# Point mutations in a minibinder against peptide deformylase

The target was peptide deformylase from Eubacteriales.

Target sequence: MAVLPILQEGNEILRKKSVKVEKIDLNLSNLLDDMKETLTAAKGAGLAAPQIGKNIRVFIVDVEDGYYEFINPVILGTSGSQYGAEGCLSVKGKWGDVKRPRKVTVEAYDRYGKKFKTVAKDFFAKAIMHEYDHLDGILYIDKADNIRDEVEKK

Starting binder sequence: VSEDYSDEELRLLVRAMVRYFEERGEGPASVAALKAAYETDRPRAARLVEKLLNMYGPAPFRPYREEEAR

Folding the sequences together gives this model.
Amino acid sequence: MAVLPILQEGNEILRKKSVKVEKIDLNLSNLLDDMKETLTAAKGAGLAAPQIGKNIRVFIVDVEDGYYEFINPVILGTSGSQYGAEGCLSVKGKWGDVKRPRKVTVEAYDRYGKKFKTVAKDFFAKAIMHEYDHLDGILYIDKADNIRDEVEKK
Amino acid sequence: VSEDYSDEELRLLVRAMVRYFEERGEGPASVAALKAAYETDRPRAARLVEKLLNMYGPAPFRPYREEEAR
């Protein structure tokens, strides 16, 4: 397992639309292991494959609800809203206020090829929508109000 | 990496995040999870706080200011 470089805003790879995974295999399992190691080292809530240079429809989330791997995710429904700060491992030193659904129902495959459905709320819902956007080349700064830089001490 | 917060620091961070969500009327599941982790699994609570800091930035942890009471 390896910690992979996290691509930063400005890299064209982050703006490409990701393609579906055709085959869930050991190469994908190895990538998911590297993504988990990378996310853990970054102390983040989620990471999408484009952020580590792979334009495939895969992301992971690690929040209070647990650790989830989403392969070929489909958003089945959303409801409610929340409005609050978001940051991104690919947009260092900035935060902005984004409107997200409060509840998200998503269907995906796990690394064993098993389809699953989950209902996410609050932080989990925010994380899912954030990572899902990466698969379509969308960064939170595209949707955010009040984008602000990290406060600096000199 | 995992246990960089003192007991007092973690308590204050947990309380600040809970206050942030409760004042907004948002995040009841996140509030419940954070309180539960703090009571039974302090390293887990610390890890959750760090993820929240990375997502929400410093704003939830800003101390109360007198000018904001207007």

All structures and changes in binding described here were computed, and none was checked by experiment.

## Step 1: glutamate 50 to aspartate

Mutating glutamate 50 to aspartate, in helix 3 of the binder, increased predicted affinity. Glu50 had rested against the target's Lys43 and formed a salt bridge with it. Aspartate, one methylene shorter, kept the contact, although this model showed no salt bridge.

Elsewhere, binder Arg24 gained a hydrogen bond to the backbone of target Tyr83, and binder Lys51 met target Ala45, so the benefit may have come from a small adjustment of the whole interface. This variant became the template, the best design so far and the basis for further mutation.

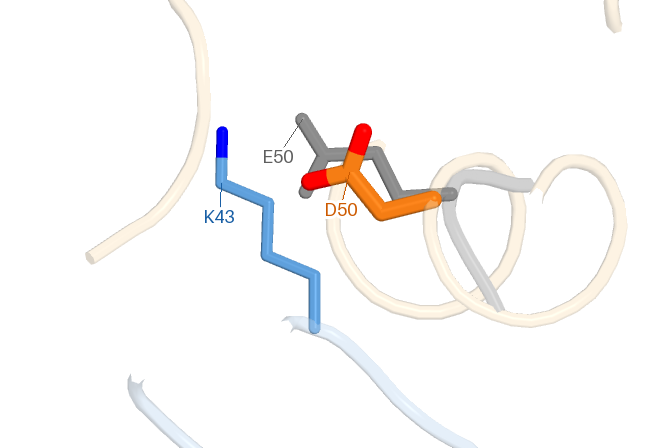
Glutamate 50 to aspartate beside Lys43, with the old side chain in gray, the new one in orange and the target residue in blue. Dashes in these pictures mark polar contacts in a single prediction; the text counts only contacts that most of the models share.

## Step 2: serine 30 to leucine

Changing serine 30 to leucine, in helix 2, was predicted to improve binding. Ser30 had hydrogen-bonded to the target's Glu64 through both backbone and side chain. Leucine instead lay against Glu64 and reached target Phe123, while binder Asn54 gained a hydrogen bond to the backbone of target Ala42. Covering an aromatic ring was probably worth more than polar bonds that compete with water. Leu30 was carried forward.

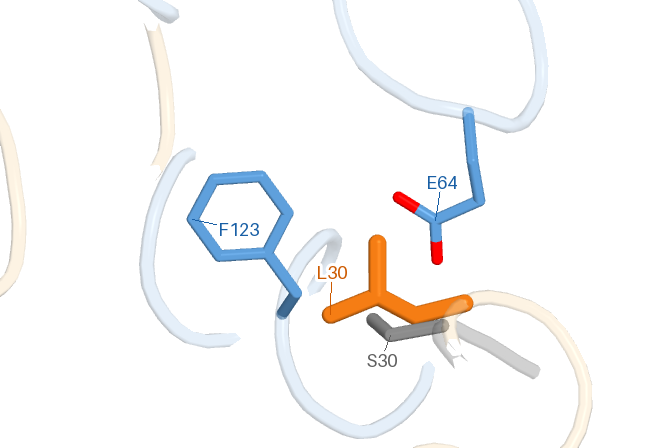
Serine 30 to leucine, with the target's Glu64 and Phe123.

## Step 3: leucine 52 to valine

Predicted binding was essentially unchanged by mutating leucine 52 to valine in helix 3. Leu52 had sat against the target's Phe123, which the shorter valine only grazed, and binder Asn54 lost its bond to target Ala42. Neither interaction appeared critical, but with nothing gained, the template kept Leu52.

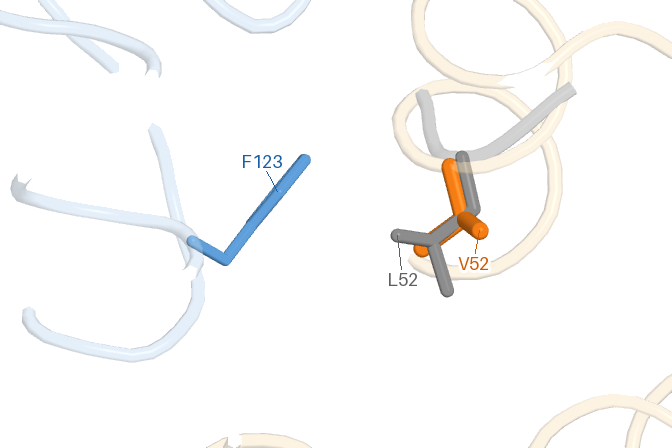
Leucine 52 to valine, next to the target's Phe123.

## Step 4: methionine 55 to lysine

The mutation of methionine 55 to lysine, in helix 3, gave a far poorer predicted binder. Met55 had nestled among the target's Glu86, Phe123 and Lys126, with a backbone-to-backbone hydrogen bond to target Gly87. The variant could not be placed reliably on the target, so its contacts were unknown. Lysine is long and flexible like methionine, but its charge is costly to strip of water and may have been repelled by Lys126. Met55 stayed.

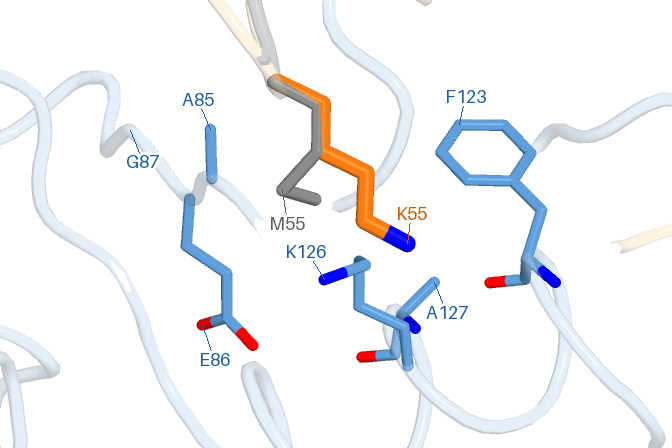
Methionine 55 to lysine, overlaid on the template's pose among target residues including Glu86, Gly87, Phe123 and Lys126.

## Step 5: arginine 24 to threonine

Predicted affinity decreased on changing arginine 24 to threonine in helix 1. In the template, Arg24 only brushed the target's Tyr83, and threonine made no consistent contact. Binder Leu30 and Leu48 also came away from target Glu64. The small local loss hardly explained the result, which may instead have reflected a shift in how the binder sat. The mutation was dropped.

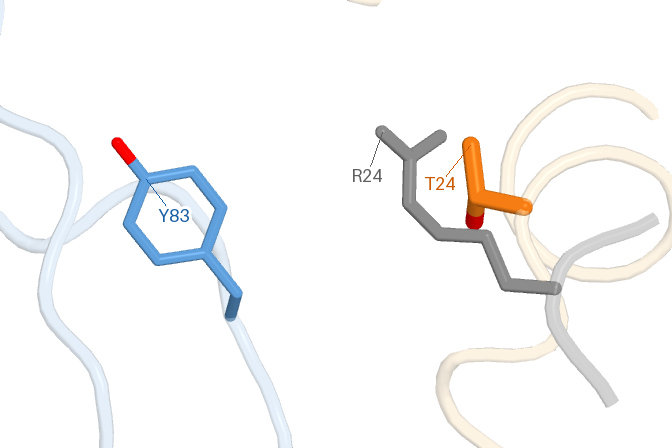
Arginine 24 to threonine, with the target's Tyr83.

## Step 6: aspartate 50 to glycine

Mutating aspartate 50 to glycine was predicted to impair binding. In this model of the template, Asp50 both touched the target's Lys43 and formed a salt bridge with it. Glycine scarcely reached that lysine, and binder Leu48 lost contact with target Glu64. Removing the charge probably contributed, as may glycine's tendency to destabilize helices. Asp50 was retained.

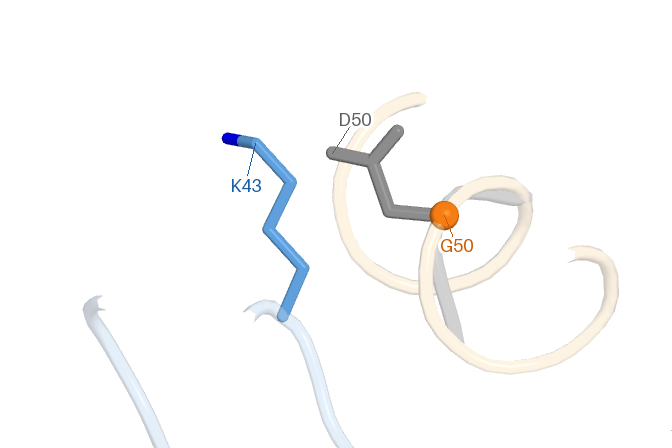
Aspartate 50 to glycine, beside the target's Lys43.

## Step 7: glycine 27 to asparagine

Changing glycine 27 to asparagine, in the loop between helices 1 and 2, greatly increased predicted affinity. Gly27 had offered a backbone hydrogen bond to the target's Asp122. Asparagine instead bonded to the backbone of target Phe123 and also lay against that residue. Farther away, binder Pro58 gained contact with target Lys153.

A short amide side chain suits an exposed stretch of backbone, because it can make a directional bond while giving up little flexibility. That may have anchored the loop. Asn27 joined Asp50 and Leu30 in the template.

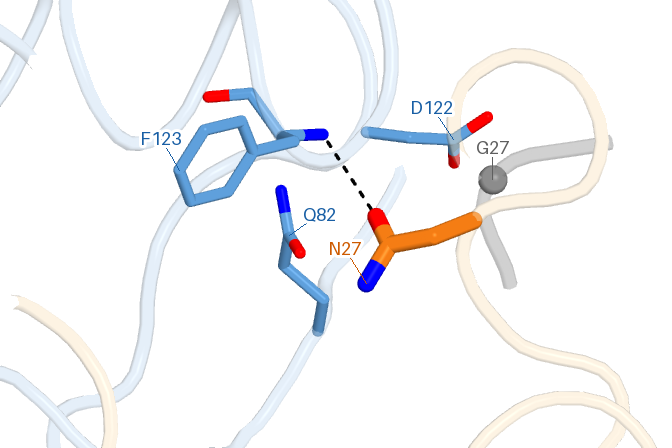
Glycine 27 to asparagine, with the target's Gln82, Asp122 and Phe123.

## Step 8: methionine 55 to glutamine

Predicted binding was sharply reduced by the mutation of methionine 55 to glutamine. Glutamine preserved the backbone bond to target Gly87 and contact with target Phe123, but no longer pressed against the target's Glu86 or Lys126. Binder Tyr56 gained a hydrogen bond to Lys126, while binder Pro58 left target Lys153.

Since glutamine is neutral, charge alone could not explain both results at this position. More likely, the site favored methionine's nonpolar end over a polar one. The template kept Met55.

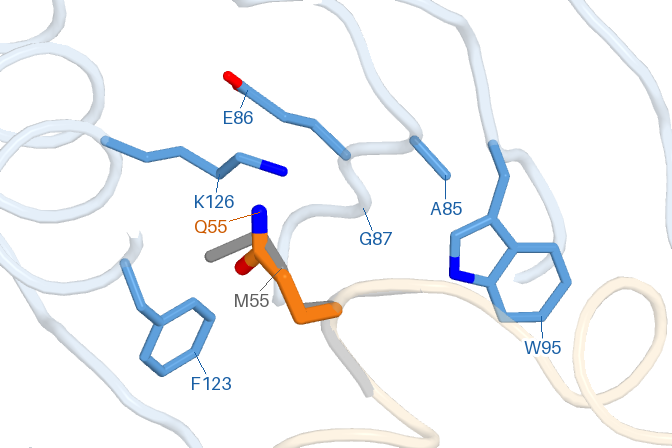
Methionine 55 to glutamine, among target residues including Glu86, Gly87, Phe123 and Lys126.

## Step 9: serine 2 to tyrosine

Mutating serine 2 to tyrosine, in the binder's N-terminal loop, left predicted affinity about the same. Serine had only skimmed the target's Lys43, and tyrosine found no lasting partner. A large ring presumably adds little without a surface to settle on. The mutation was not kept.

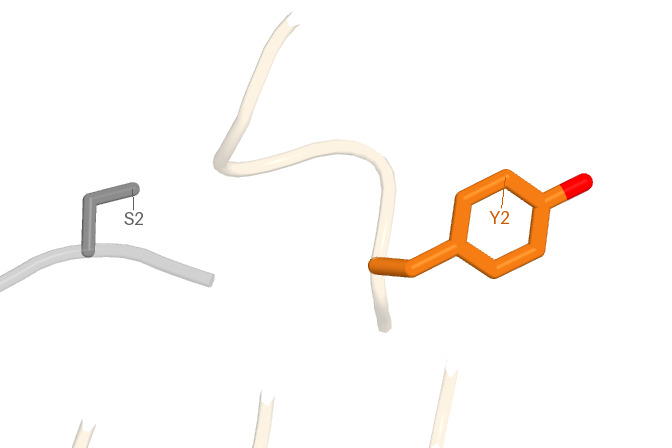
Serine 2 to tyrosine, with the old binder overlaid on the new pose and no target residue near enough to draw.

## Step 10: lysine 51 to tyrosine

The change of lysine 51 to tyrosine, in helix 3, produced a comparable predicted binder. Lys51 had contacted the target's Gly44, Ala45 and Asp62, forming a salt bridge with Asp62 and a hydrogen bond to its backbone. Tyrosine kept the first two contacts, added target Val63 and Phe123, and bonded to the backbone of target Glu64.

Meanwhile, binder Arg47 took over the salt bridge to Asp62 and bonded to the backbone of Gly44, and binder Pro58 lost target Lys153. Gains and losses apparently cancelled, and Lys51 remained.

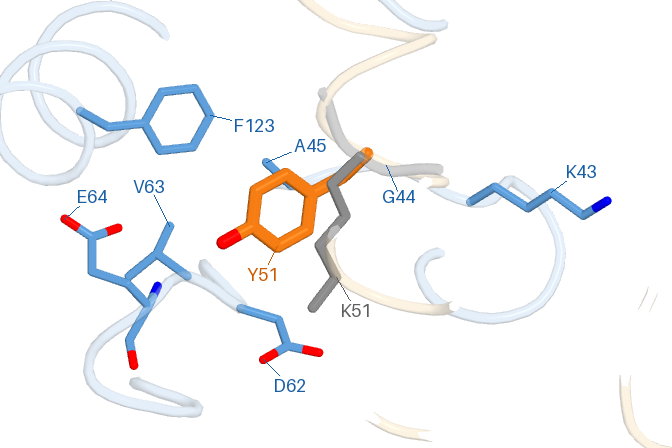
Lysine 51 to tyrosine, with target residues including Gly44, Ala45, Asp62, Val63, Glu64 and Phe123.

## Step 11: valine 1 to methionine

Predicted binding held steady on mutating valine 1 to methionine. Val1 had no stable contact in the template, whereas methionine reached the target's Thr40. Binder Pro58 again parted from target Lys153. Chain ends tend to be mobile, which may have limited the value of the new contact. The template was left as it was.

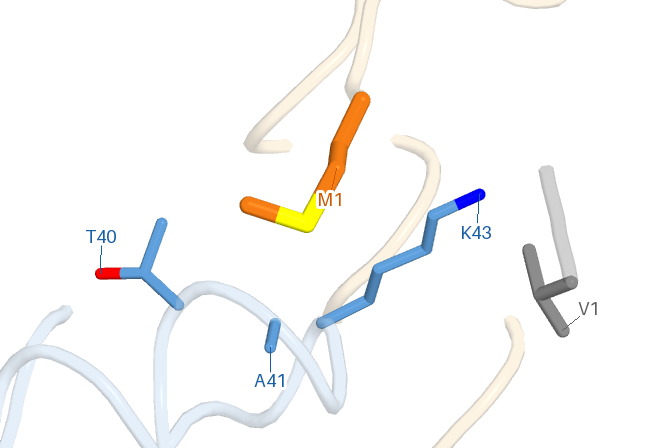
Valine 1 to methionine near the target's Thr40, Ala41 and Lys43, with the old binder overlaid on the new pose.

## Step 12: methionine 55 to lysine

Repeated on the template that now carried Asn27, the mutation of methionine 55 to lysine again caused a large decrease in predicted affinity. Methionine had the same target partners as before, Glu86, Gly87, Phe123 and Lys126, while the lysine variant yielded no trustworthy binding arrangement. The added loop contact evidently could not make up for a charge at this site, and Met55 was kept.

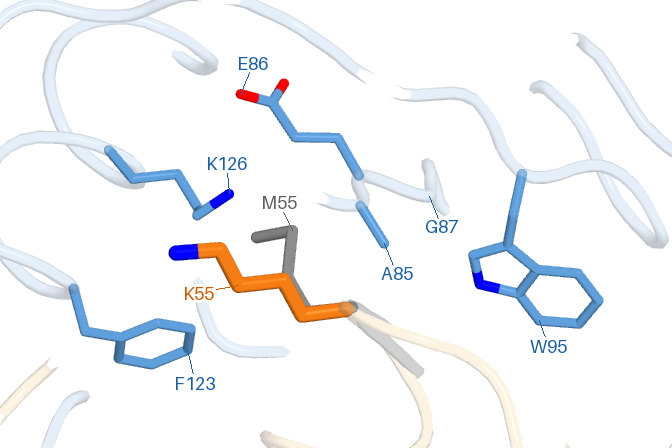
Methionine 55 to lysine, superimposed on the template's pose near target residues including Glu86, Trp95, Phe123 and Lys126.

## Step 13: alanine 29 to arginine

Changing alanine 29 to arginine, in helix 2, made no appreciable difference to predicted binding. Alanine had made glancing contact with the target's Glu64. Arginine formed a salt bridge with target Asp65, while the contact between binder Pro58 and target Lys153 disappeared. Salt bridges at the rim of an interface often yield little because water already solvates both charges, and that may have applied here. Ala29 stayed.

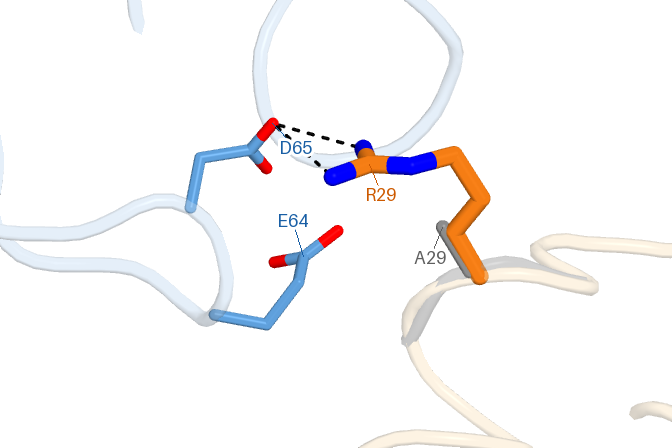
Alanine 29 to arginine, with the target's Glu64 and Asp65.

## Step 14: tyrosine 56 to valine

Mutating tyrosine 56 to valine, in helix 3, was predicted to impair binding severely. Tyr56 had spanned the target's Ala85 and Phe123, but valine reached only Ala85. Binder Pro58 also lost target Lys153, although that had happened in neutral steps too. The likelier cause was the missing aromatic contact with Phe123, perhaps compounded by valine's modest helix propensity. The template retained Tyr56.

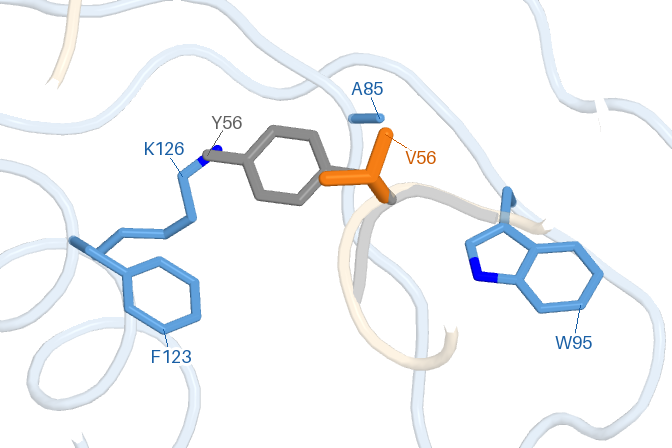
Tyrosine 56 to valine, with the target's Ala85, Trp95, Phe123 and Lys126.

## Step 15: proline 58 to leucine

A much poorer predicted binder resulted from changing proline 58 to leucine in helix 4. Pro58 had fitted against the target's Trp95, Glu152 and Lys153. Leucine lost these contacts and merely brushed target Glu150. Proline's compact ring stacks well on tryptophan and constrains the backbone, so shape and rigidity probably mattered more here than hydrophobic bulk. The mutation was discarded.

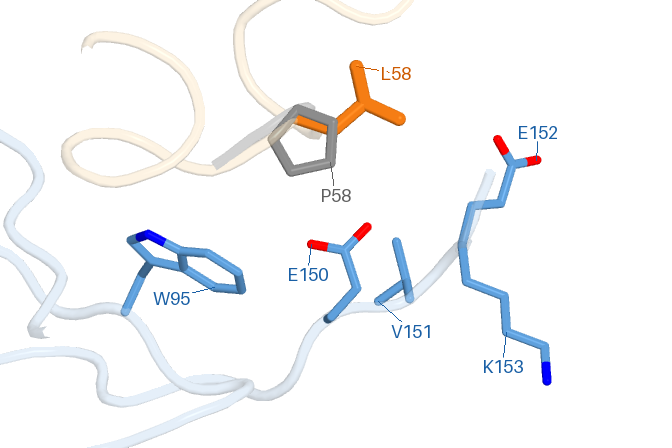
Proline 58 to leucine, with the target's Trp95 and the stretch from Glu150 to Lys153.

## Step 16: asparagine 27 to leucine

Predicted affinity fell steeply with the mutation of asparagine 27 to leucine. Asn27 had touched the target's Phe123 and bonded to its backbone, whereas the variant's placement was too uncertain to assign contacts. Leucine is similar in size, but its side chain cannot form hydrogen bonds. Together with the result for glycine, this suggested that the amide itself was important. Asn27 stayed.

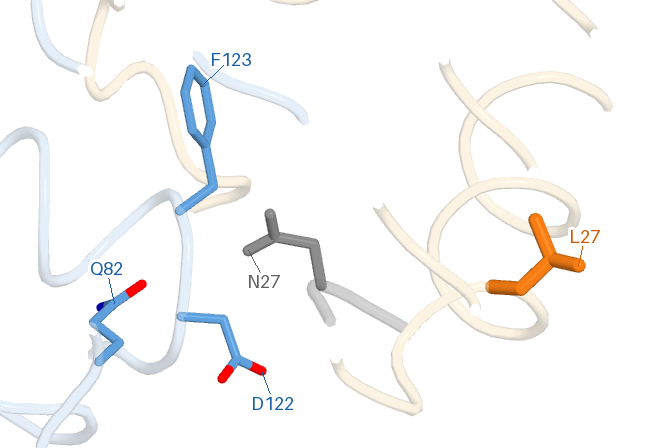
Asparagine 27 to leucine, overlaid on the template's pose beside the target's Gln82, Asp122 and Phe123.

## Step 17: alanine 33 to serine

Mutating alanine 33 to serine, in helix 2, left predicted binding effectively unchanged. Both small side chains rested against the target's Glu64, and the hydroxyl added no hydrogen bond to the target. Binder Pro58 lost its contact with target Lys153, again at no evident cost. The template kept Ala33.

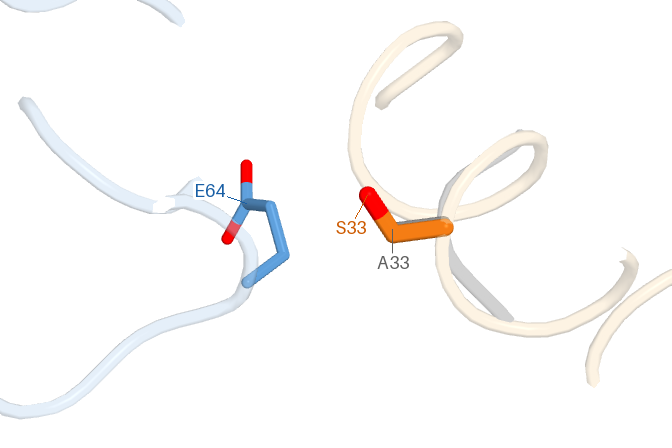
Alanine 33 to serine, beside the target's Glu64.

## The final design

The best design was the template from step 7, which combined glutamate 50 to aspartate, serine 30 to leucine and glycine 27 to asparagine. It was a far better predicted binder than the start, and its interface was modelled with confidence.

Final binder sequence: VSEDYSDEELRLLVRAMVRYFEERGENPALVAALKAAYETDRPRAARLVDKLLNMYGPAPFRPYREEEAR

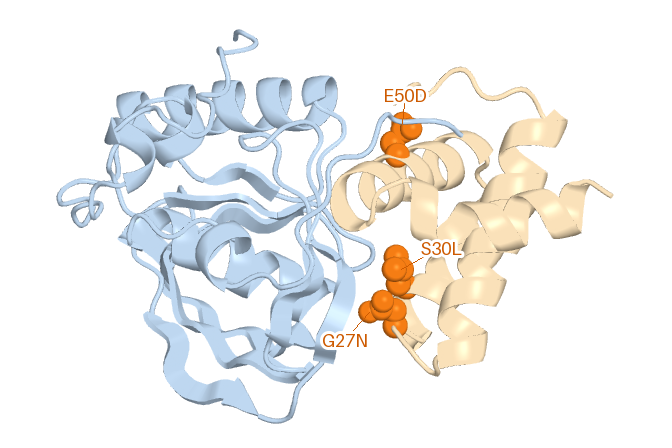
The whole final complex, with the target in pale blue, the binder in pale orange and the side chains that differ from the start as orange spheres.

## What this target wants from a binder

The predictions favored a binder that surrounded the target's Phe123. On the binder, that meant a flexible nonpolar methionine at 55, an aromatic tyrosine at 56, a hydrophobic leucine at 30 and an asparagine at 27 to bond with the target's backbone. Beyond that patch, they favored a rigid proline at 58 against target Trp95 and a short acidic side chain at 50 beside target Lys43. Arginine was preferred to threonine at 24, for less clear reasons.

The changes to avoid, judging by predicted affinity, were a polar or charged residue at 55, a small branched one at 56, leucine at 27 or 58, and glycine at 50. Binder positions 1, 2, 29, 33, 51 and 52 each tolerated the one substitution tried, but new contacts made there brought no net predicted gain.